# Shaping a minibinder to cytidine deaminase

This surface of bacterial cytidine deaminase mixes nonpolar side chains with charged ones across helices, strands and loops. A binder has to cover the greasy patches without stranding nearby charges away from water.

Target sequence: MQLRDELRNESNDGTRSESAASSGAELIGLALRMREVAYAPYSRYHVGAAIRTGSGEIFGGCNVENASYGLCNCAERTAVFSAVAAGERVVTEVAVATDDGGSPCGACRQVLAEFAPRDGSPLRIVLLNKIGVVVRETTIAELLPLAFNLPA

Starting 91-residue minibinder: NLEEEYENLSEEERERLAREGEEAAAEYDKEEMHILLYESYLEYKKENPNLSDEEAIEMFRRLILLTLRYAGIDADVTVEELKEIFEEARQ

Backbone model:
Amino acid sequence: MQLRDELRNESNDGTRSESAASSGAELIGLALRMREVAYAPYSRYHVGAAIRTGSGEIFGGCNVENASYGLCNCAERTAVFSAVAAGERVVTEVAVATDDGGSPCGACRQVLAEFAPRDGSPLRIVLLNKIGVVVRETTIAELLPLAFNLPA
Amino acid sequence: NLEEEYENLSEEERERLAREGEEAAAEYDKEEMHILLYESYLEYKKENPNLSDEEAIEMFRRLILLTLRYAGIDADVTVEELKEIFEEARQ
């Protein structure tokens, strides 16, 4: 069985894929592709992310390192920035691809929490290893239960 | 010269060669994926040292099923199939 080939071959057929694959396979594929283009010359730790927004649109991002560590941007944040620039304000799902399926850092958790749905539905987080195996499903509420908030 | 020979083929012959090349690349990707899958399993065991070998491969199988279901793929994988994949990847 070839997991990667199954994911690639199943995701773009209009007869099967649009109801199921638009939910998961598309996010896995985009997160993996974004990981491949990450700019990580200092750590060599490449991260890709794909998010789905409240409108159903999908946005990708990769980590972009800087020699000044405070200027580094994680993949999740980069994806959110693209979505916000396109007018999106709610993130419903995130797939993050790393070497080993590691969790978002604290700053990225706070950025994701800012855009979580306000109607009680979860922001789902799927952690992928470098070949797209889901090593964990979780939510932003589980990862950051005491998120910093300011009243609007 | 190979590009010249390729350019002289009919459209149908070019399409056949492309499919054969894709099939060969897919077979190579399959073998590489099995090696990567085995390496992922070994990492999983290192992160879960309290699991027996039997428990670890069953839990990893469940992660693979979760992945397939998340991707919308209706397929199964057994412990026996994973053991075969891993044994081949070790060689």

Every structure and binding outcome here is computed, not measured. Each mutant is built on the incumbent, the best design so far, and compared with it. At the start, the binder's helix 3 lies along target Val133, Val134 and Val135, while its helix 2 meets target Asn129 and Ile131.

## Mutant 1

Would you call I64L/L68Y/I85V a gain or a loss for binding? A predicted loss.

In the incumbent, binder Ile64 rests on target Val133 and binder Leu68 on target Leu3, while binder Ile85 has no lasting partner. The mutant cannot be placed reliably. Altered branching at 64 or extra bulk at 68 may spoil the nonpolar fit.

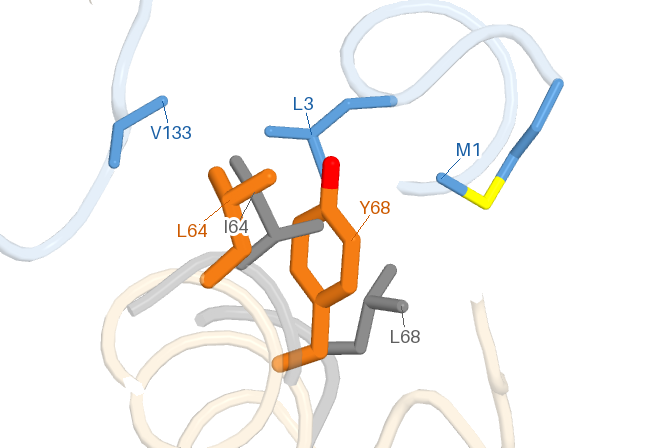
L68Y and I64L overlaid on the earlier pose near target Met1, Leu3 and Val133, with old side chains gray, new ones orange and target residues blue. Throughout, dashed lines are the polar contacts of just the one model drawn; the text counts only contacts that most of the models share.

## Mutant 2

Is it true that E7R/E27S/M59E would leave binding unaffected? No, predicted binding drops sharply.

None of these binder positions holds a steady contact beforehand, and the mutant finds no convincing placement. The contacts do not explain the loss.

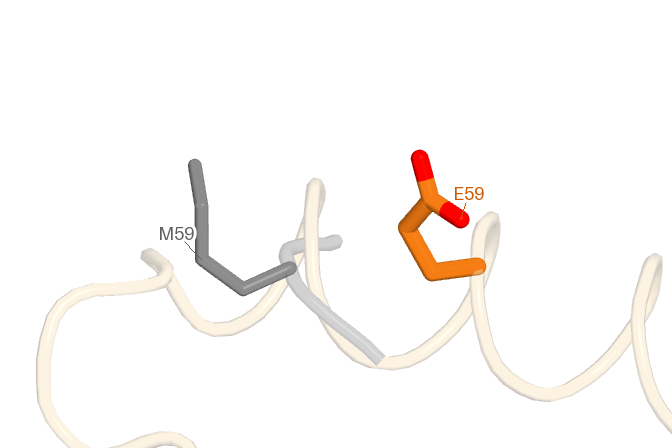
M59E overlaid on the earlier pose, with no target residue close enough to draw.

## Mutant 3

Does L37I/S40Q/L66R weaken or strengthen the association? It greatly weakens it in the prediction.

Binder Leu37 grazes target Ile131 and Val133, binder Ser40 hydrogen-bonds to target Asn129, and binder Leu66 lies against target Val134 and Glu137. The mutant's position is unresolved. Glutamine may be too long to reproduce serine's bond, though no substitution is isolated.

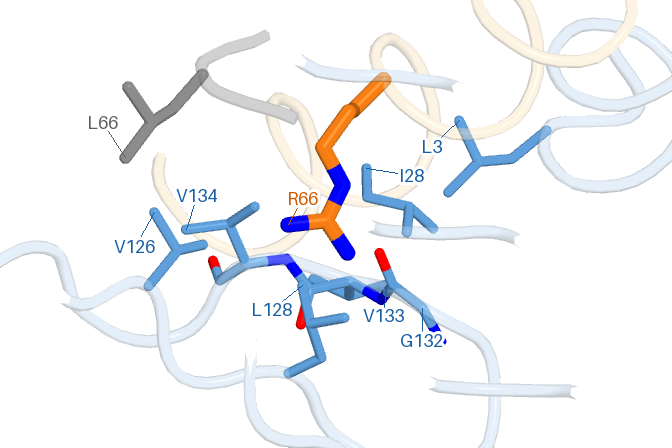
L66R overlaid on the earlier pose near target Val126, Val133 and Val134.

## Mutant 4

Is binding increased, decreased or unchanged by L17V/D29F/L63Q? Increased, as modelled.

Binder Asp29 only brushes target Gln2, whereas Phe29 lies against target Arg4. Binder Gln63 keeps leucine's contact with target Val135, position 17 stays unengaged, and binder Ile73 leaves target Glu10. The aromatic contact may help, but cannot be credited alone. All three substitutions carry forward.

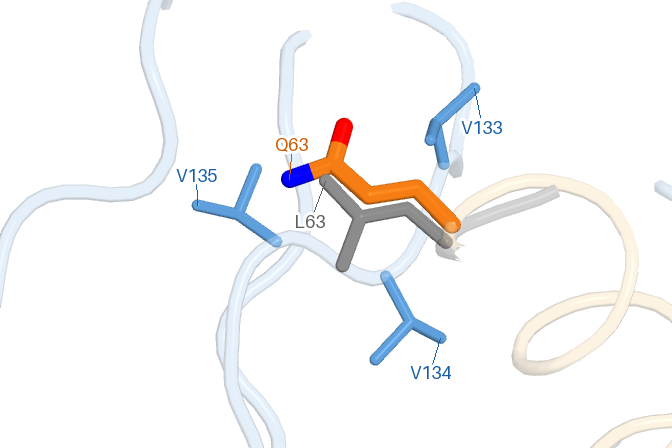
L63Q beside target Val133, Val134 and Val135.

## Mutant 5

Were the binder to carry H34W/I35P, how would it fare? It is predicted to bind better than the incumbent.

Neither position engages the target consistently, before or after, yet the binder settles differently. Proline restricts the backbone and might reshape helix 2, but the contacts offer no explanation. Both substitutions are kept.

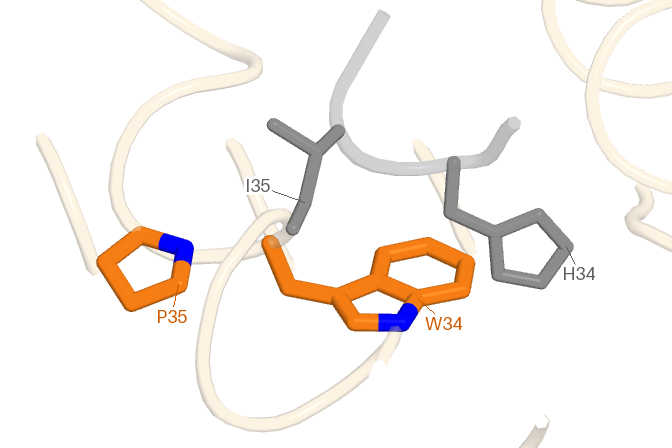
H34W/I35P, with the old binder overlaid on the new pose and no target residue close enough to draw.

## Mutant 6

What happens to binding with F29D/E31P/D76L? Predicted binding improves.

Binder Phe29 has by now lost its contact, and neither Asp29 nor either residue at 31 has a steady one. In a loop, binder Leu76 reaches target Arg4, which aspartate did not.

The binder also repositions. Its Leu9 meets target Leu30 and Ile58, and its Arg14 forms a salt bridge with target Glu26, while its Ser40 and Ile64 lose contact with target Ile131 and Val133, respectively. The gain may come from this new seating. This mutant becomes the incumbent.

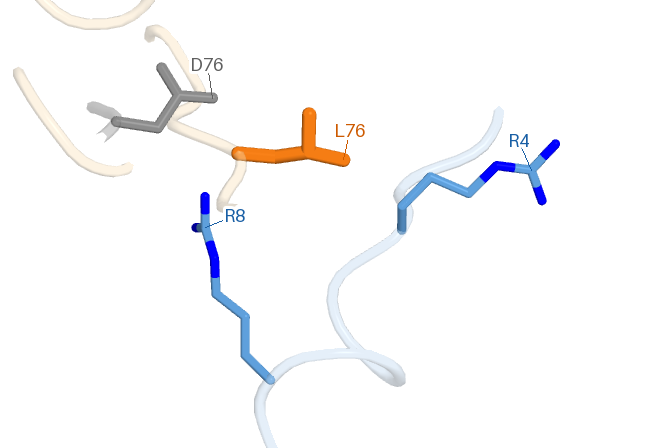
D76L near target Arg4 and Arg8, with the old binder overlaid on the new pose.

## Mutant 7

In your view, is L66R/L76E a gain or a loss? A predicted gain.

Binder Arg66 lies against target Val134 and Glu137 as leucine did, while binder Glu76 gives up target Arg4. Binder Glu27 gains target Ile131 and binder Ile64 regains target Val133, though binder Gln63 loses a hydrogen bond to the backbone of target Val135.

Arginine plausibly suits a spot between valine and glutamate, although no salt bridge appears. L66R also featured in mutant 3, so its companions or the earlier pose may explain that loss. Both substitutions carry forward.

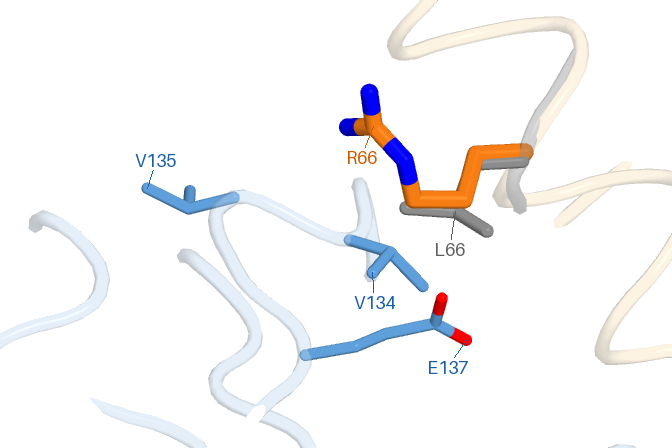
L66R beside target Val134, Val135 and Glu137.

## Mutant 8

Would E20D/I64M leave binding unaffected? No, computed binding falls steeply.

Binder Glu20, in helix 1, forms a salt bridge with target Arg33, and binder Ile64 rests on target Val133. No dependable pose emerges for the mutant. Aspartate may be too short for the bridge, and flexible methionine may fit less snugly than isoleucine.

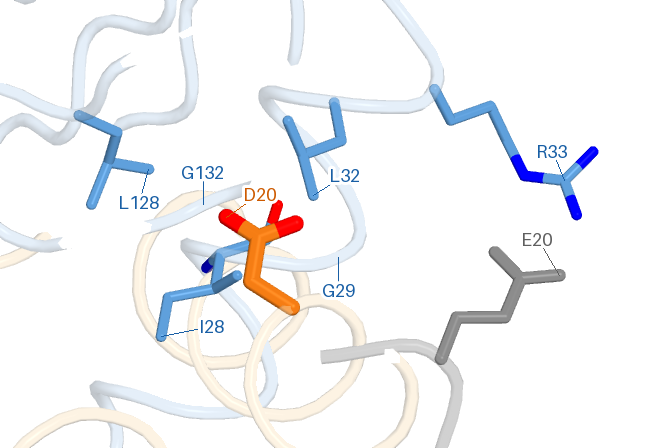
E20D overlaid on the earlier pose near target Gly29, Leu32 and Arg33.

## Mutant 9

Does R14A/E22D strengthen or weaken the association? It is predicted to weaken it greatly.

Despite nearby target Arg52, binder Arg14 forms salt bridges with target Glu26 and Glu57, hydrogen-bonds to the backbone of target Gly56 and leans on target Ile58. Alanine merely grazes target Glu26, while binder position 22 skims target Ala25 either way. The binder moves, its Leu9 leaving target Leu30 and Ile58 and its Ala18 leaving target Glu26. Removing arginine's network is the likelier cause.

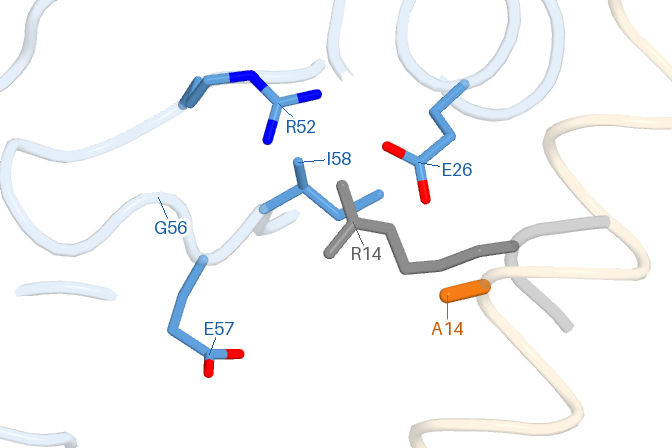
R14A with target Glu26, Arg52, Gly56, Glu57 and Ile58.

## Mutant 10

Should binding with R16Y/A24R/L36F be classed as increased, decreased or unchanged? Decreased, by prediction.

Binder Tyr16 removes a like-charge pairing with target Arg33 but hardly reaches it. Binder Arg24 rests on target Leu32, which alanine only brushed, and binder Tyr70 and Gly72 gain backbone hydrogen bonds. However, binder Phe36 only skims target Ile131, where leucine sat firmly. Binder Glu27 also loses target Ile131, and binder Glu39 its salt bridge with target Lys130. Loosening the hold on this loop seems to outweigh the gains.

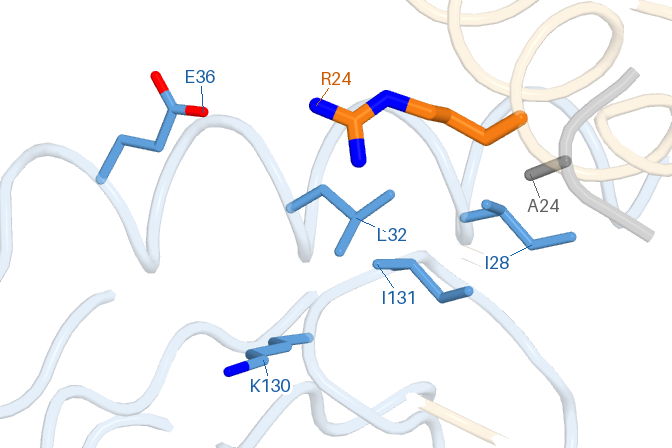
A24R near target Ile28, Leu32, Lys130 and Ile131.

## Mutant 11

How would a binder carrying V17L/E27D fare? Far worse than the incumbent, in the model.

Binder Val17 now nestles against target Glu26, Gly29 and Leu30, and binder Glu27 against target Ile131. The mutant has no trustworthy placement. Leucine, present at the start when position 17 was unengaged, may now crowd the target helix, while aspartate may fall short of the loop.

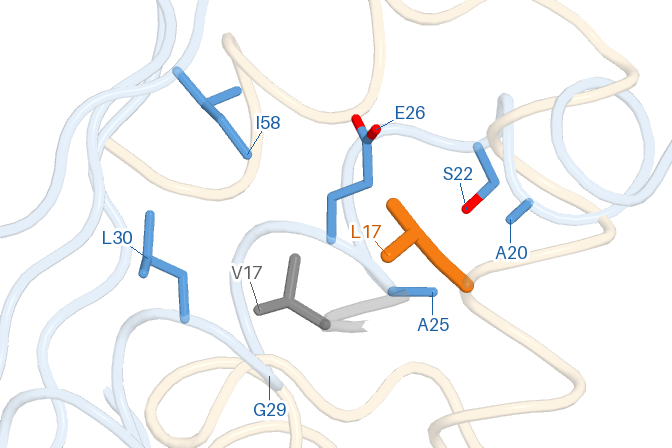
V17L overlaid on the earlier pose near target Glu26, Gly29 and Leu30.

## Mutant 12

What becomes of binding with L9I/Q63F? Predicted binding stays about level.

Binder Ile9 preserves leucine's contacts with target Leu30 and Ile58, and binder Phe63 settles on target Val135, which glutamine now only brushes. Other contacts appear, including a salt bridge from binder Glu13 to target Arg33, but binder Ile64 loses target Val133. These changes may cancel, and the incumbent stays.

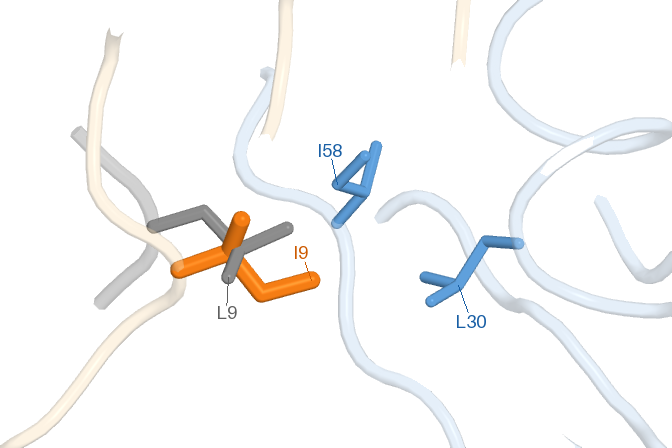
L9I beside target Leu30 and Ile58, with the old binder overlaid on the new pose.

## Mutant 13

Is E7A/R16K, to your mind, a gain or a loss? Neither, as the prediction is roughly a wash.

Binder Ala7 drops glutamate's faint contact with target Phe59, which binder Asn8 picks up. Binder Lys16 keeps a positive charge near target Arg33, so the chemistry changes little. Neither substitution is kept.

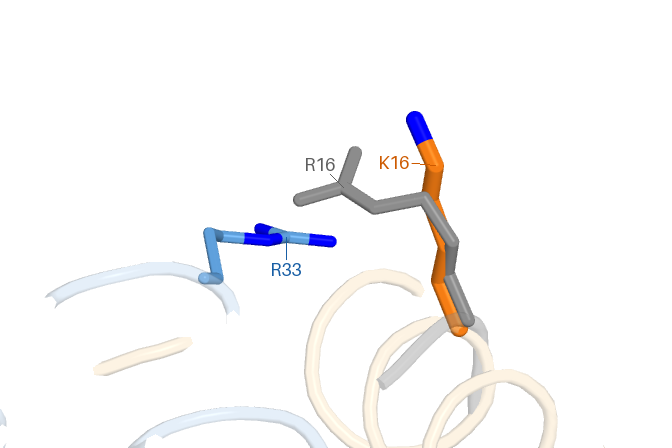
R16K beside target Arg33, with the old binder overlaid on the new pose.

## Mutant 14

Is it true that R14K/S40T would make no difference? No, modelled binding drops heavily.

Binder Lys14 keeps the charge but none of arginine's contacts. Binder Thr40 only grazes target Asn129 and Ile131, without serine's hydrogen bond. The binder moves and its Leu9 again disengages. Together with mutant 9, this suggests that position 14 needs arginine's broad hydrogen-bonding group, although S40T may share the blame.

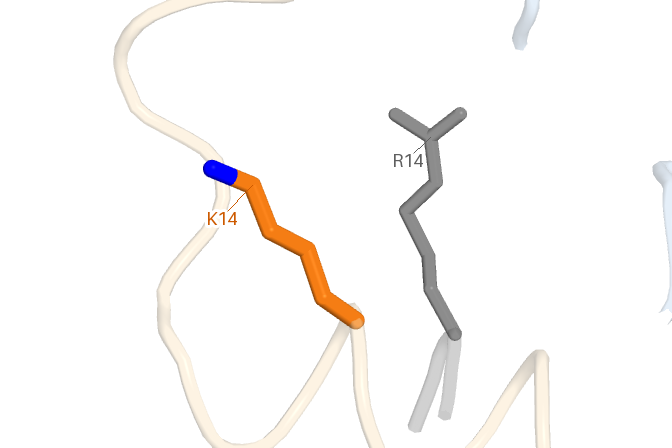
R14K, with the old binder overlaid on the new pose and no target residue close enough to draw.

## Mutant 15

Does E7D/A18D/E20M weaken or strengthen the association? The computed association is much weaker.

Binder Asp18 gains a salt bridge with target Arg16 but presses an acid against target Glu26, where alanine was neutral. Binder Met20 touches target Arg33 without glutamate's salt bridge. Binder Asp7 no longer brushes target Phe59, and binder Glu27 loses target Ile131. Poorer charge matching along helix 1 is a plausible cause.

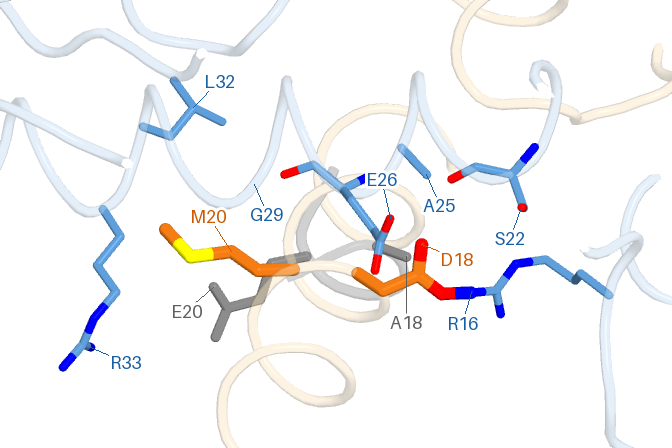
A18D and E20M near target Arg16, Glu26 and Arg33.

## Mutant 16

Is binding increased, decreased or unchanged with Y6F/E7D/I64V? Greatly decreased, according to the prediction.

Binder positions 6 and 7 lose faint contacts with target Ala85, Ala86 and Phe59. The shorter binder Val64 misses target Val133, and binder Glu27 leaves target Ile131. Gains elsewhere, including a salt bridge from binder Arg66 to target Glu137, do not compensate. Mutant 12 lost the Val133 contact at no net cost, so that loss alone may not explain this result.

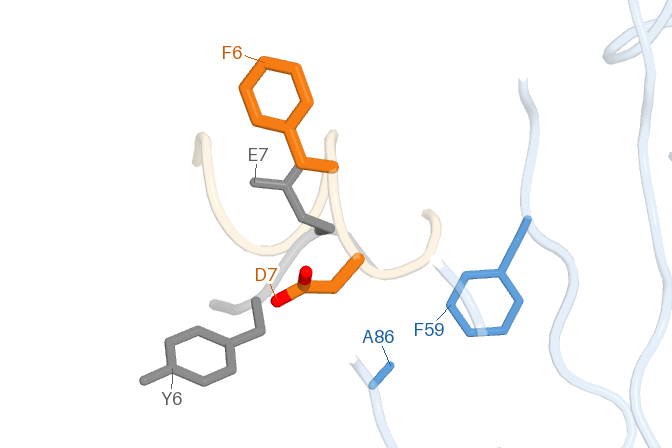
Y6F and E7D near target Phe59 and Ala86, with the old binder overlaid on the new pose.

## Mutant 17

With E20M/L37E, how would the binder compare with the incumbent? It is expected to bind far worse.

Binder Met20 again touches target Arg33 without pairing its charge. Binder Glu37 brings an acid to the edge of target Ile131, which leucine grazed along with target Val133. The binder reorients, losing its Leu9 contacts and the bridge from its Arg14 to target Glu26. Every replacement of binder Glu20 accompanies a large loss, which suggests its salt bridge matters.

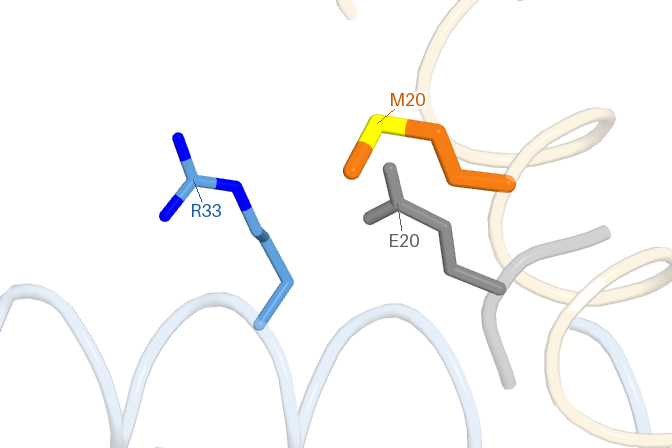
E20M beside target Arg33, with the old binder overlaid on the new pose.

## Mutant 18

What happens to binding with V17A/A71R? Predicted binding deteriorates severely.

Binder Ala17 keeps target Glu26 and Leu30 but loses target Gly29. Binder Arg71 gives up alanine's close fit on target Ala25 and only skims target Ala21 and Ile28. Binder Glu27 and Glu39 let go of target Ile131 and Lys130. Position 17 may be underfilled and position 71 overfilled.

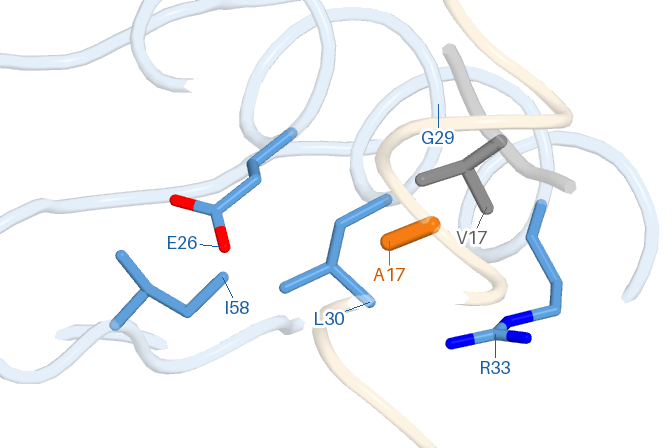
V17A with target Glu26, Gly29 and Leu30.

## What this target wants

The best design is mutant 7, which has a confidently modelled interface and is predicted to bind far better than the start. Its net substitutions are L17V/E31P/H34W/I35P/L63Q/L66R/D76E.

Final sequence: NLEEEYENLSEEERERVAREGEEAAAEYDKPEMWPLLYESYLEYKKENPNLSDEEAIEMFRRQILRTLRYAGIDAEVTVEELKEIFEEARQ

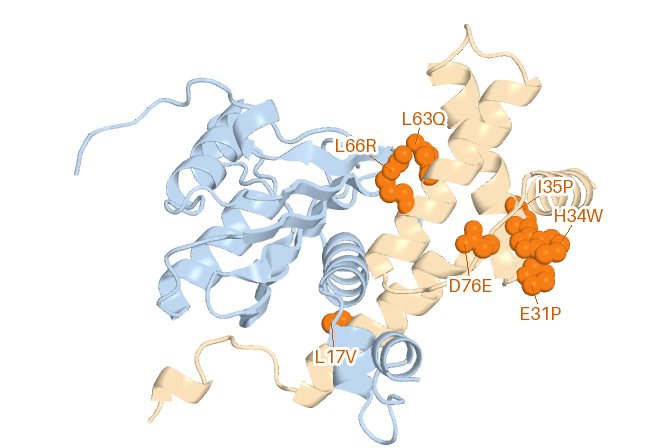
The final complex, with the target pale blue, the binder pale orange and side chains that differ from the start as orange spheres.

Substitutions always came in groups, so each preference is an inference. On and just before binder helix 1, the predictions favor arginine at 14 for target Glu26 and Glu57, glutamate at 20 for target Arg33, valine at 17, a small neutral residue at 18, and leucine or isoleucine at 9 for target Leu30 and Ile58.

Facing the target loop from Asn129 to Ile131, they favor binder Glu27, Leu36, Glu39 and Ser40. On helix 3, they favor binder Ile64, Arg66 and a small residue at 71. Binder Thr67, hydrogen-bonded to the backbone of target Val134, and binder Tyr70, which fills a largely nonpolar patch and bonds to target Glu93, hold their places from the start but go untested.

The predictions disfavor an acid at binder position 18, bulk at 71, and shortening or neutralizing the charged anchors. Even conservative swaps, such as lysine for binder Arg14 or aspartate for binder Glu20, are best avoided.